Interviewer: A tryptophan flanked by acidic residues marks a site on our target, a DUF924 domain-containing protein.

The target sequence is: MMNDRALELLDAWWEIGEEGWYSQSDETDAMLKERFGDMVEAARAGKLDHWQDAPHTTLALLLLLDQLPRNIFRGTPEAFSSDAQAMTVADAARAKNFDKAYHGVARGFFYMPYMHCEDLEAQNTCCDIFRQIGNQNGYYYALVHMDAIRRFGRFPHRNKILGRVTTPEEEVYMKTGGFSA

The starting minibinder, 92 residues long, is: MSKKEEVKRLFKKLFALLKDGGDFGEEKKALKEELEDLIESAFGPEAAEIFKNNVESFEALQKHRPKRFAKKMLNPEELMELLEEALRRKKR

The two are predicted to dock like this:
């Protein structure tokens, strides 16, 4: 029963596809909130931690902790509130080789928590992973994320959302083609 | 026939059985066990683990009436590349 909800999420996420994952859509955000909002809250409350027992339920849990909050809570601090949980799940998944059950973009979602972390060590790990598996597109995005963290220790584009005061250096970075998600 | 070529042949057979969705549970179980042993022998224990985890995820997805996600995971050539990559890492 609970595994059926994980598979439902995976199918829905792949129905959206790459075109939908990297663009903003109020319709997609509303659909994800309506269908999976209860599971996002359950995941954040630690009630789905047993999903780490298998690769596909771990992938679904990572989507609930890392991806879906960015859709459901778009434009608010809540969007980032479970990033640390996602990082813990990703670390455990890699230790169990669950990421290696997948290839392509599916495998990449195991590494998004590192890419989203405002920590240089996590960013370096993300860059190393994508380089080593030969995913050039992932490596490009990892380097772009890492560059922001290398420069400022944080993502400047999150400052307004998080109520952080933007420095003059961050302002220049953003105005001159700096990374923004 | 090399062990690698035998793995490819058995992959096609396994994936056909998994796609069929029929009551071939004993045949599927025997084939999965044969493949796991052969992959470990030919590509090492990490590759066998990759195969085991991949097949487990695919079986779960097939029972859910998979669409886009399962279609991307139903690619024997991509799985073979993962196994060969694991072997290359072990031989370093």
């Amino acid at each position: 029963m609970m595994n059926d909800r994980a598979l439902e999420l995976l199918d829905a996420w792949w129905e959206i596809g790459e075109e939908g994952w990297y663009s903003q859509s109020d319709e997609t955000d509303a659909m994800l909130k309506e269908r999976f909002g209860d599971m996002v809250e359950a995941a954040r409350a630690g009630k789905l931690d047993h999903w780490q027992d298998a690769p596909h339920t771990t992938l679904a849990l990572l989507l609930l902790l890392d991806q879906l909050p960015r859709n459901i809570f778009r434009g608010t601090p809540e969007a980032f509130s479970s990033d640390a949980q996602a990082m813990t799940v990703a670390d455990a998944a890699r230790a169990k080789n669950f990421d290696k059950a997948y290839h392509g973009v599916a495998r990449g979602f195991f590494y998004m928590p590192y890419m989203h972390c405002e920590d240089l060590e996590a960013q370096n790990t993300c860059c190393d992973i994508f380089r080593q598996i030969g995913n050039q597109n992932g490596y490009y995005y990892a380097l772009v994320h890492m560059d922001a963290i290398r420069r400022f220790g944080r993502f400047p584009h999150r400052n307004k959302i998080l109520g952080r005061v933007t420095t003059p250096e961050e302002e220049v970075y953003m105005k001159t083609g700096g990374f923004s998600a | 026939m090399s062990k690698k070529e035998e793995v490819k042949r058995l992959f096609k057979k396994l994936f056909a059985l998994l796609k069929d969705g029929g009551d071939f549970g004993e045949e599927k179980k025997a084939l999965k066990e044969e493949l796991e042993d052969l992959i470990e022998s030919a590509f090492g224990p990490e590759a066998a683990e990759i195969f085991k985890n991949n097949v487990e995820s695919f079986e779960a997805l097939q029972k859910h009436r998979p669409k886009r996600f399962a279609k991307k995971m139903l690619n024997p050539e991509e799985l073979m590349e993962l196994l060969e990559e694991a072997l290359r890492r072990k031989k370093r």

How are substitutions in this binder judged?

Designer: Each variant is compared with the incumbent, the best design so far. Every structure and every effect on binding is a computed prediction, not a measurement.

Interviewer: What comes of leucine 61 to glutamine in helix 3, with leucine 82 to isoleucine in helix 5?

Designer: The starting design has no reliable placement on the target, so neither leucine has contacts to report. The variant ranks about the same and is not kept. Its placement is also uncertain.

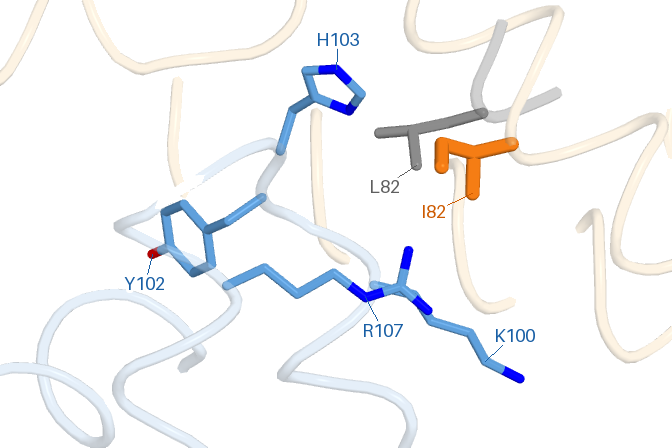
Leucine 82 to isoleucine, with the old side chain gray, the new one orange, and target residues including Lys100 and Tyr102 blue. These views use one predicted model apiece and draw its polar contacts as dashes; only those that persist from model to model count as bonds in the text.

Interviewer: And isoleucine 50 to glutamine in helix 3, with phenylalanine 69 to valine in helix 4?

Designer: That scores below the start. Neither design has a trustworthy interface, so contacts cannot say why.

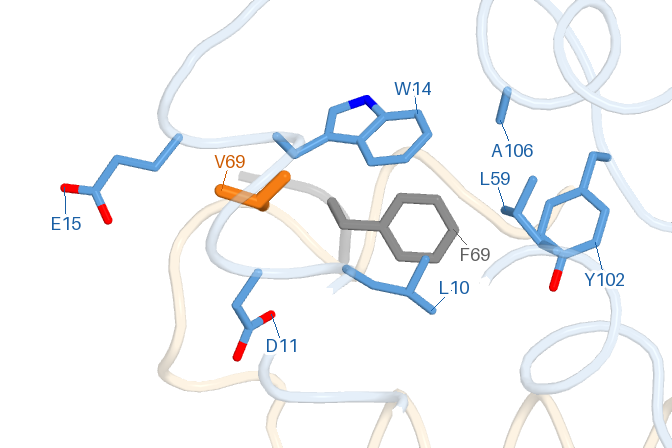
Phenylalanine 69 to valine, with target Leu10, Trp14, Leu59 and Tyr102.

Interviewer: What about glutamate 46 to arginine in helix 3 and glutamate 78 to arginine in helix 5?

Designer: Reversing both charges is predicted to weaken binding. Again, there is no dependable pose to interpret.

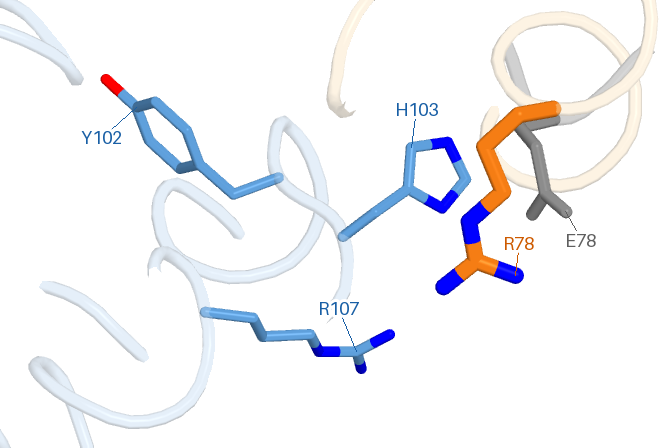
Glutamate 78 to arginine, the old binder overlaid on the new pose, with target Tyr102, His103 and Arg107.

Interviewer: Asparagine 53 to glutamine in helix 3, with lysine 72 to aspartate in helix 4?

Designer: It ranks worse, and its placement stays unresolved. The start remains the incumbent.

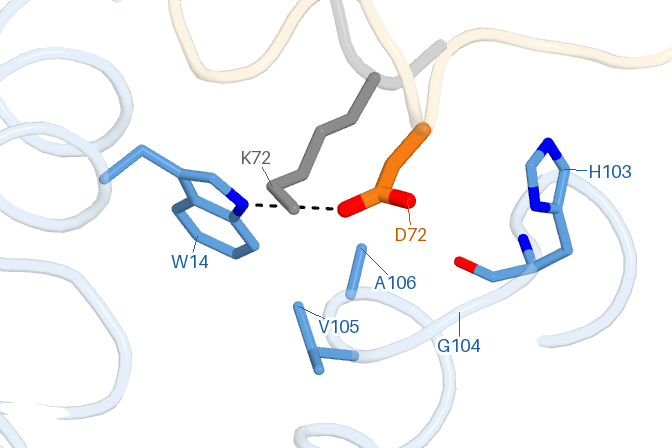
Lysine 72 to aspartate, with target Trp14, His103 and Ala106.

Interviewer: How about asparagine 53 to glycine and asparagine 54 to histidine, both in helix 3?

Designer: This ranks better and becomes the incumbent, now with a credible pose. Binder Gly53 grazes target Pro55 and Phe98, while binder His54 brushes target Pro55 and Ala101. Removing a side chain may let the helix approach this nonpolar patch, or the histidine ring may suit it, but the contacts are faint and neither substitution is isolated.

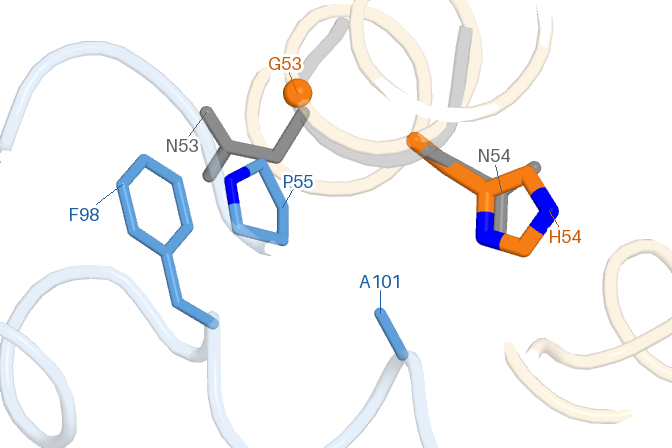
Asparagine 53 to glycine and asparagine 54 to histidine, the old binder overlaid on the new pose, with target Pro55, Phe98 and Ala101.

Interviewer: Further along that helix, what of glutamate 56 to isoleucine and serine 57 to tyrosine?

Designer: Binder Glu56 rests against target Ala54. Binder Ser57 sits against target His56, hydrogen bonding to its backbone and side chain. The variant scores far below the incumbent and loses its defined pose. Tyrosine may be too large to place a hydroxyl where serine does.

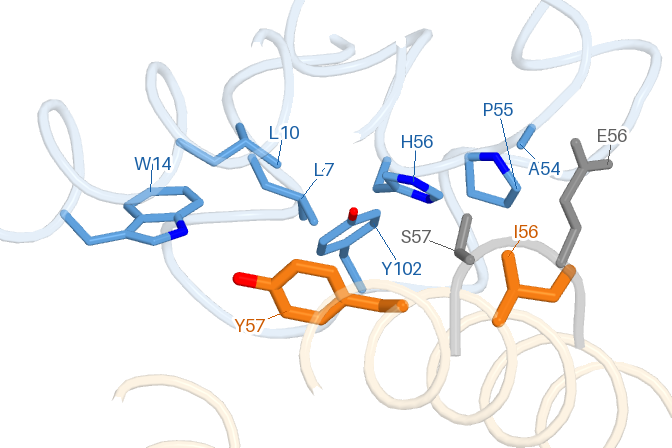
Serine 57 to tyrosine and glutamate 56 to isoleucine, with target Ala54, Pro55 and His56.

Interviewer: And glutamate 56 to phenylalanine with leucine 61 to phenylalanine?

Designer: The glutamate lies against target Ala54, and the leucine just reaches target Leu7. The pair is predicted to weaken binding greatly, leaving no reliable placement. Two aromatic rings could crowd this face of helix 3.

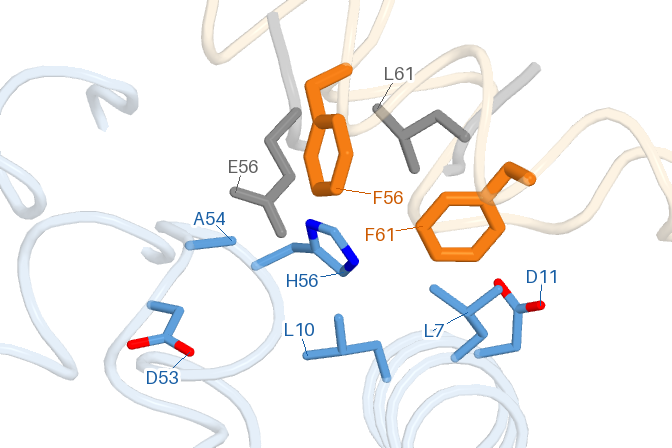
Glutamate 56 to phenylalanine and leucine 61 to phenylalanine, with target Leu7, Ala54 and His56.

Interviewer: What about serine 57 to valine with glutamate 78 to asparagine?

Designer: The serine hydrogen bonds to target His56, and the glutamate to target His103. This ranks far worse, with no convincing pose. Valine's side chain cannot hydrogen bond, a plausible cause, though both substitutions could contribute.

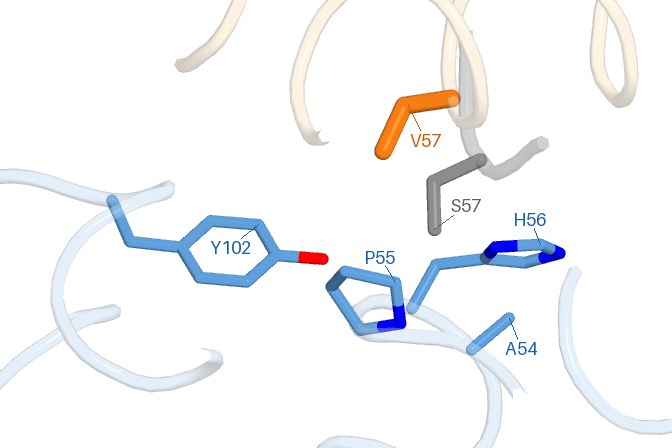
Serine 57 to valine, with target Ala54, Pro55 and His56.

Interviewer: Then serine 57 to alanine, with arginine 68 to serine in helix 4?

Designer: The serine holds target His56. The arginine lies along target Asp11, Trp14 and Glu15, its backbone hydrogen bonding to that aspartate. The variant falls far below the incumbent and cannot be placed reliably. Losing both the hydroxyl and the long, positive side chain probably loosens separate parts of the interface.

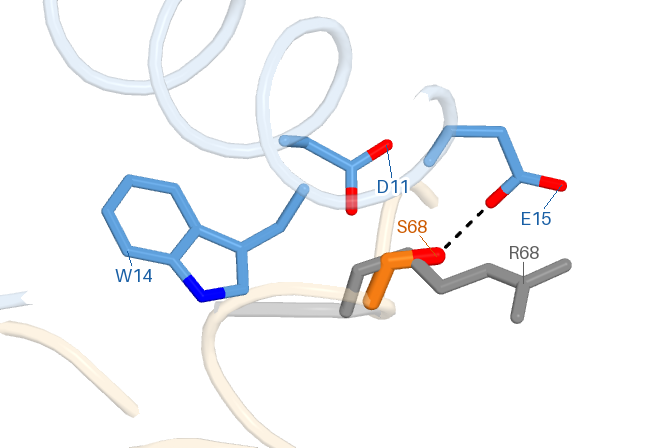
Arginine 68 to serine, with target Asp11, Trp14 and Glu15.

Interviewer: What about lysine 67 to asparagine, in the loop before helix 4, with arginine 68 to asparagine?

Designer: Both old residues bond to target Asp11 through their backbones, and the arginine also covers target Trp14 and Glu15. The variant ranks worse. Binder Asn67 has no lasting contact, and binder Asn68 touches and hydrogen bonds only to the aspartate. Binder Pro66 also loses its packing there, and binder Phe69 its backbone bond. Asparagine seems too short to cover the tryptophan, and the loop may shift.

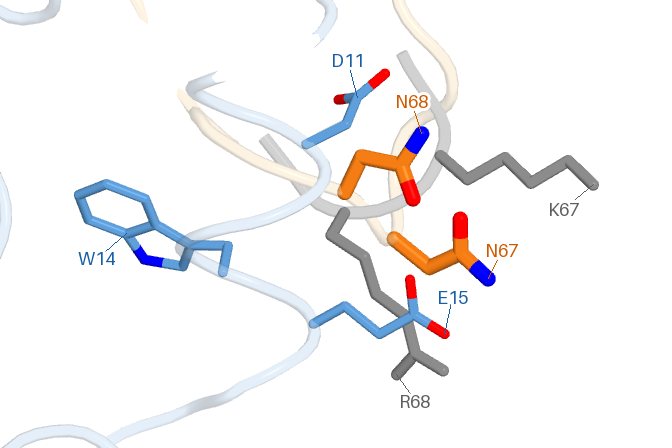
Arginine 68 to asparagine and lysine 67 to asparagine, with target Asp11, Trp14 and Glu15.

Interviewer: In helix 4, how do phenylalanine 69 to leucine and methionine 73 to leucine fare?

Designer: The phenylalanine nestles among target Leu10, Trp14, Leu59 and Tyr102, its backbone bonded to target Asp11. The methionine meets the same tyrosine. The substitutions are predicted to weaken binding, and the pose becomes uncertain. Leucine is hydrophobic too, so shape probably matters here.

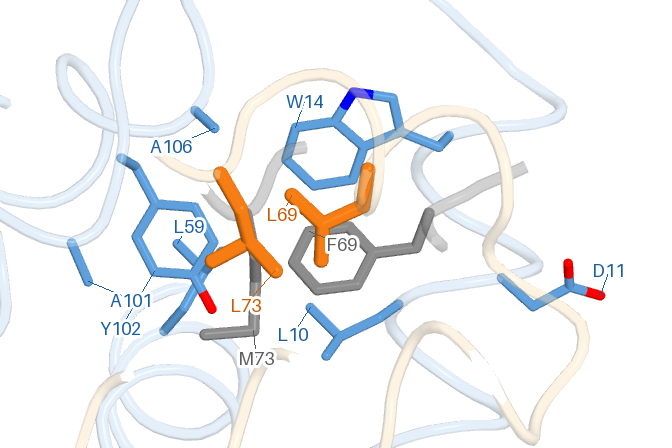
Phenylalanine 69 to leucine and methionine 73 to leucine, with target Leu10, Trp14, Leu59 and Tyr102.

Interviewer: Suppose phenylalanine 69 to leucine comes instead with glutamate 49 to lysine, in helix 3?

Designer: The ring fills that hydrophobic pocket, while the glutamate only skims target Lys96. This scores below the incumbent. Binder Lys49 finds no stable partner, and binder Leu69 reaches the same pocket residues. Binder Lys72 gains contact with target Ala106, but binder Glu56 leaves target Ala54, and binder positions 67 to 69 lose their backbone bonds to target Asp11. The ring may help seat that backbone, although the leucine never appears alone.

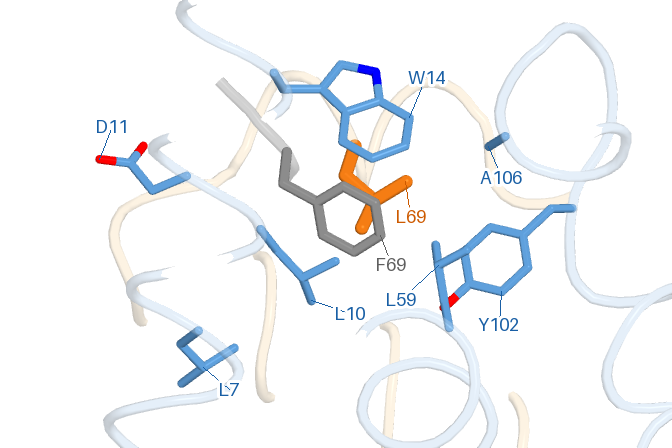
Phenylalanine 69 to leucine, with target Leu10, Asp11, Trp14, Leu59 and Tyr102.

Interviewer: What of serine 41 to aspartate in helix 2, with glutamate 78 to asparagine?

Designer: The serine has no persistent target contact, and the glutamate hydrogen bonds to target His103. The variant ranks better, and both substitutions carry forward. Neither new residue touches the target consistently, so contacts do not explain the gain. It does suggest that valine was the trouble in the earlier pairing with this asparagine.

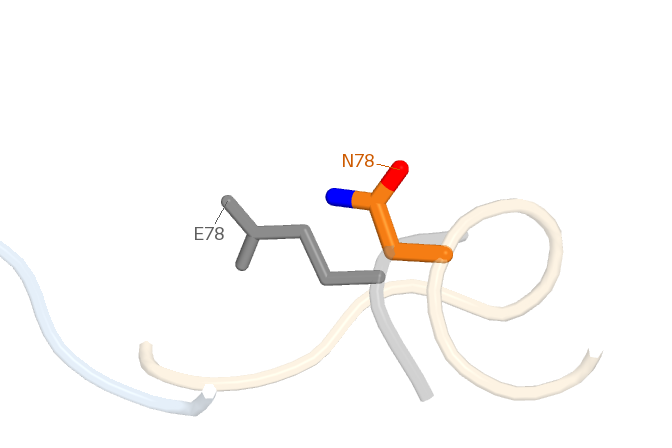
Glutamate 78 to asparagine, the old binder overlaid on the new pose, with no target residue near enough to draw.

Interviewer: And serine 57 to tyrosine with arginine 68 to glutamine?

Designer: The serine now fits against target Pro55 and His56, still bonded to the histidine. The arginine spans target Asp11, Trp14 and Glu15. Predicted binding weakens sharply, and no dependable pose remains. Every variant replacing this serine fares far worse, which suggests a need for a small hydroxyl side chain, though each carries another substitution.

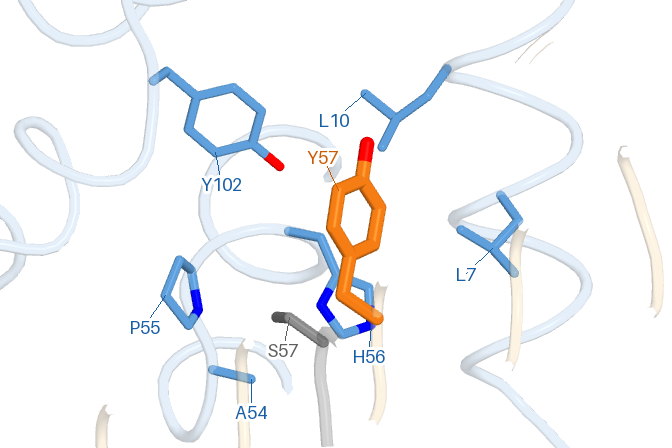
Serine 57 to tyrosine, with target Pro55, His56 and Tyr102.

Interviewer: How about isoleucine 50 to glutamine, with proline 66 to asparagine in the loop?

Designer: The isoleucine leans on target Lys96, and the proline on target Leu7 and Asp11. This scores above the incumbent and replaces it. Binder Gln50 keeps the lysine contact and adds a hydrogen bond to target Asn97, while binder Asn66 has no steady partner.

Elsewhere, binder Leu61 meets target His56, and binder Asn78 bonds to the backbone of target Ala101. Binder Lys67 trades its backbone bond to target Asp11 for packing, binder Phe69 loses contact with target Leu7, and binder Arg89 loses its bond to the backbone of target Arg94. Glutamine may suit this polar edge, but it also appears in an earlier variant that ranks worse, so any benefit probably depends on context.

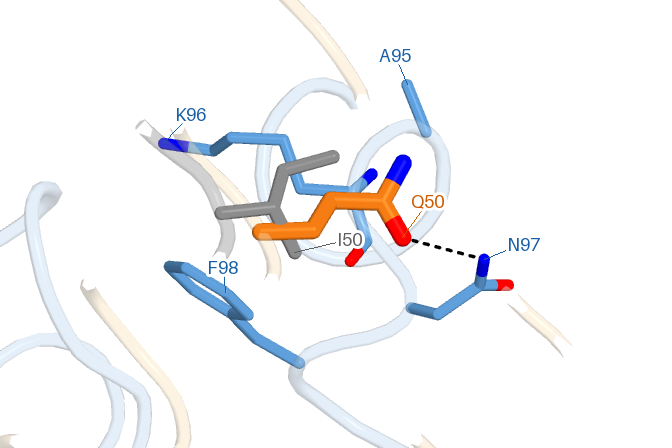
Isoleucine 50 to glutamine, with target Lys96, Asn97 and Phe98.

Interviewer: Which design is best overall?

Designer: That one, which ranks far better than the start and has a confidently predicted interface. It carries Asp41, Gln50, Gly53, His54, Asn66 and Asn78.

Its sequence is: MSKKEEVKRLFKKLFALLKDGGDFGEEKKALKEELEDLIEDAFGPEAAEQFKGHVESFEALQKHRNKRFAKKMLNPENLMELLEEALRRKKR

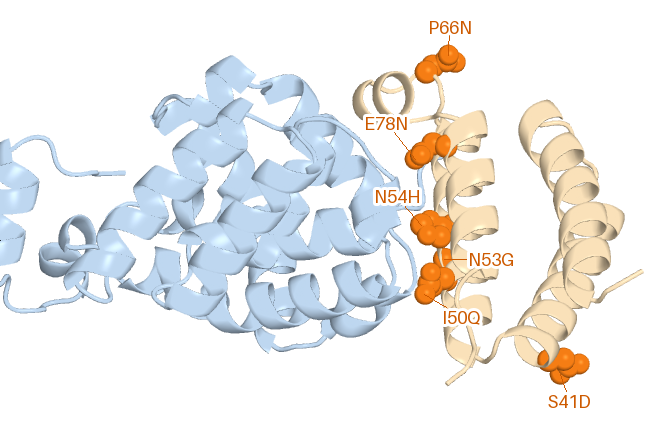
The final complex, target pale blue and binder pale orange, with side chains that differ from the start as orange spheres.

Interviewer: So what does this target want from a binder?

Designer: The predictions favor an aromatic ring at binder position 69, among target Leu10, Trp14, Leu59 and Tyr102, with binder Met73 alongside. They favor serine at binder position 57, bonded to target His56. At binder position 68 they favor a long arginine across target Trp14 and Glu15, its backbone bonded to target Asp11.

Around that core, they favor binder Gly53 with His54 near target Pro55 and Phe98. Amides at binder positions 50 and 78 reach target Asn97 and the backbone of target Lys100 and Ala101, respectively. Binder Leu82 packs against that lysine, and binder Glu85 forms a salt bridge with it.

On the binder, the predictions argue against bulky hydrophobic replacements at 56, 57 and 61, shorter side chains at 68, and losing the ring at 69. Since the substitutions all come in pairs, each single-position preference remains an inference.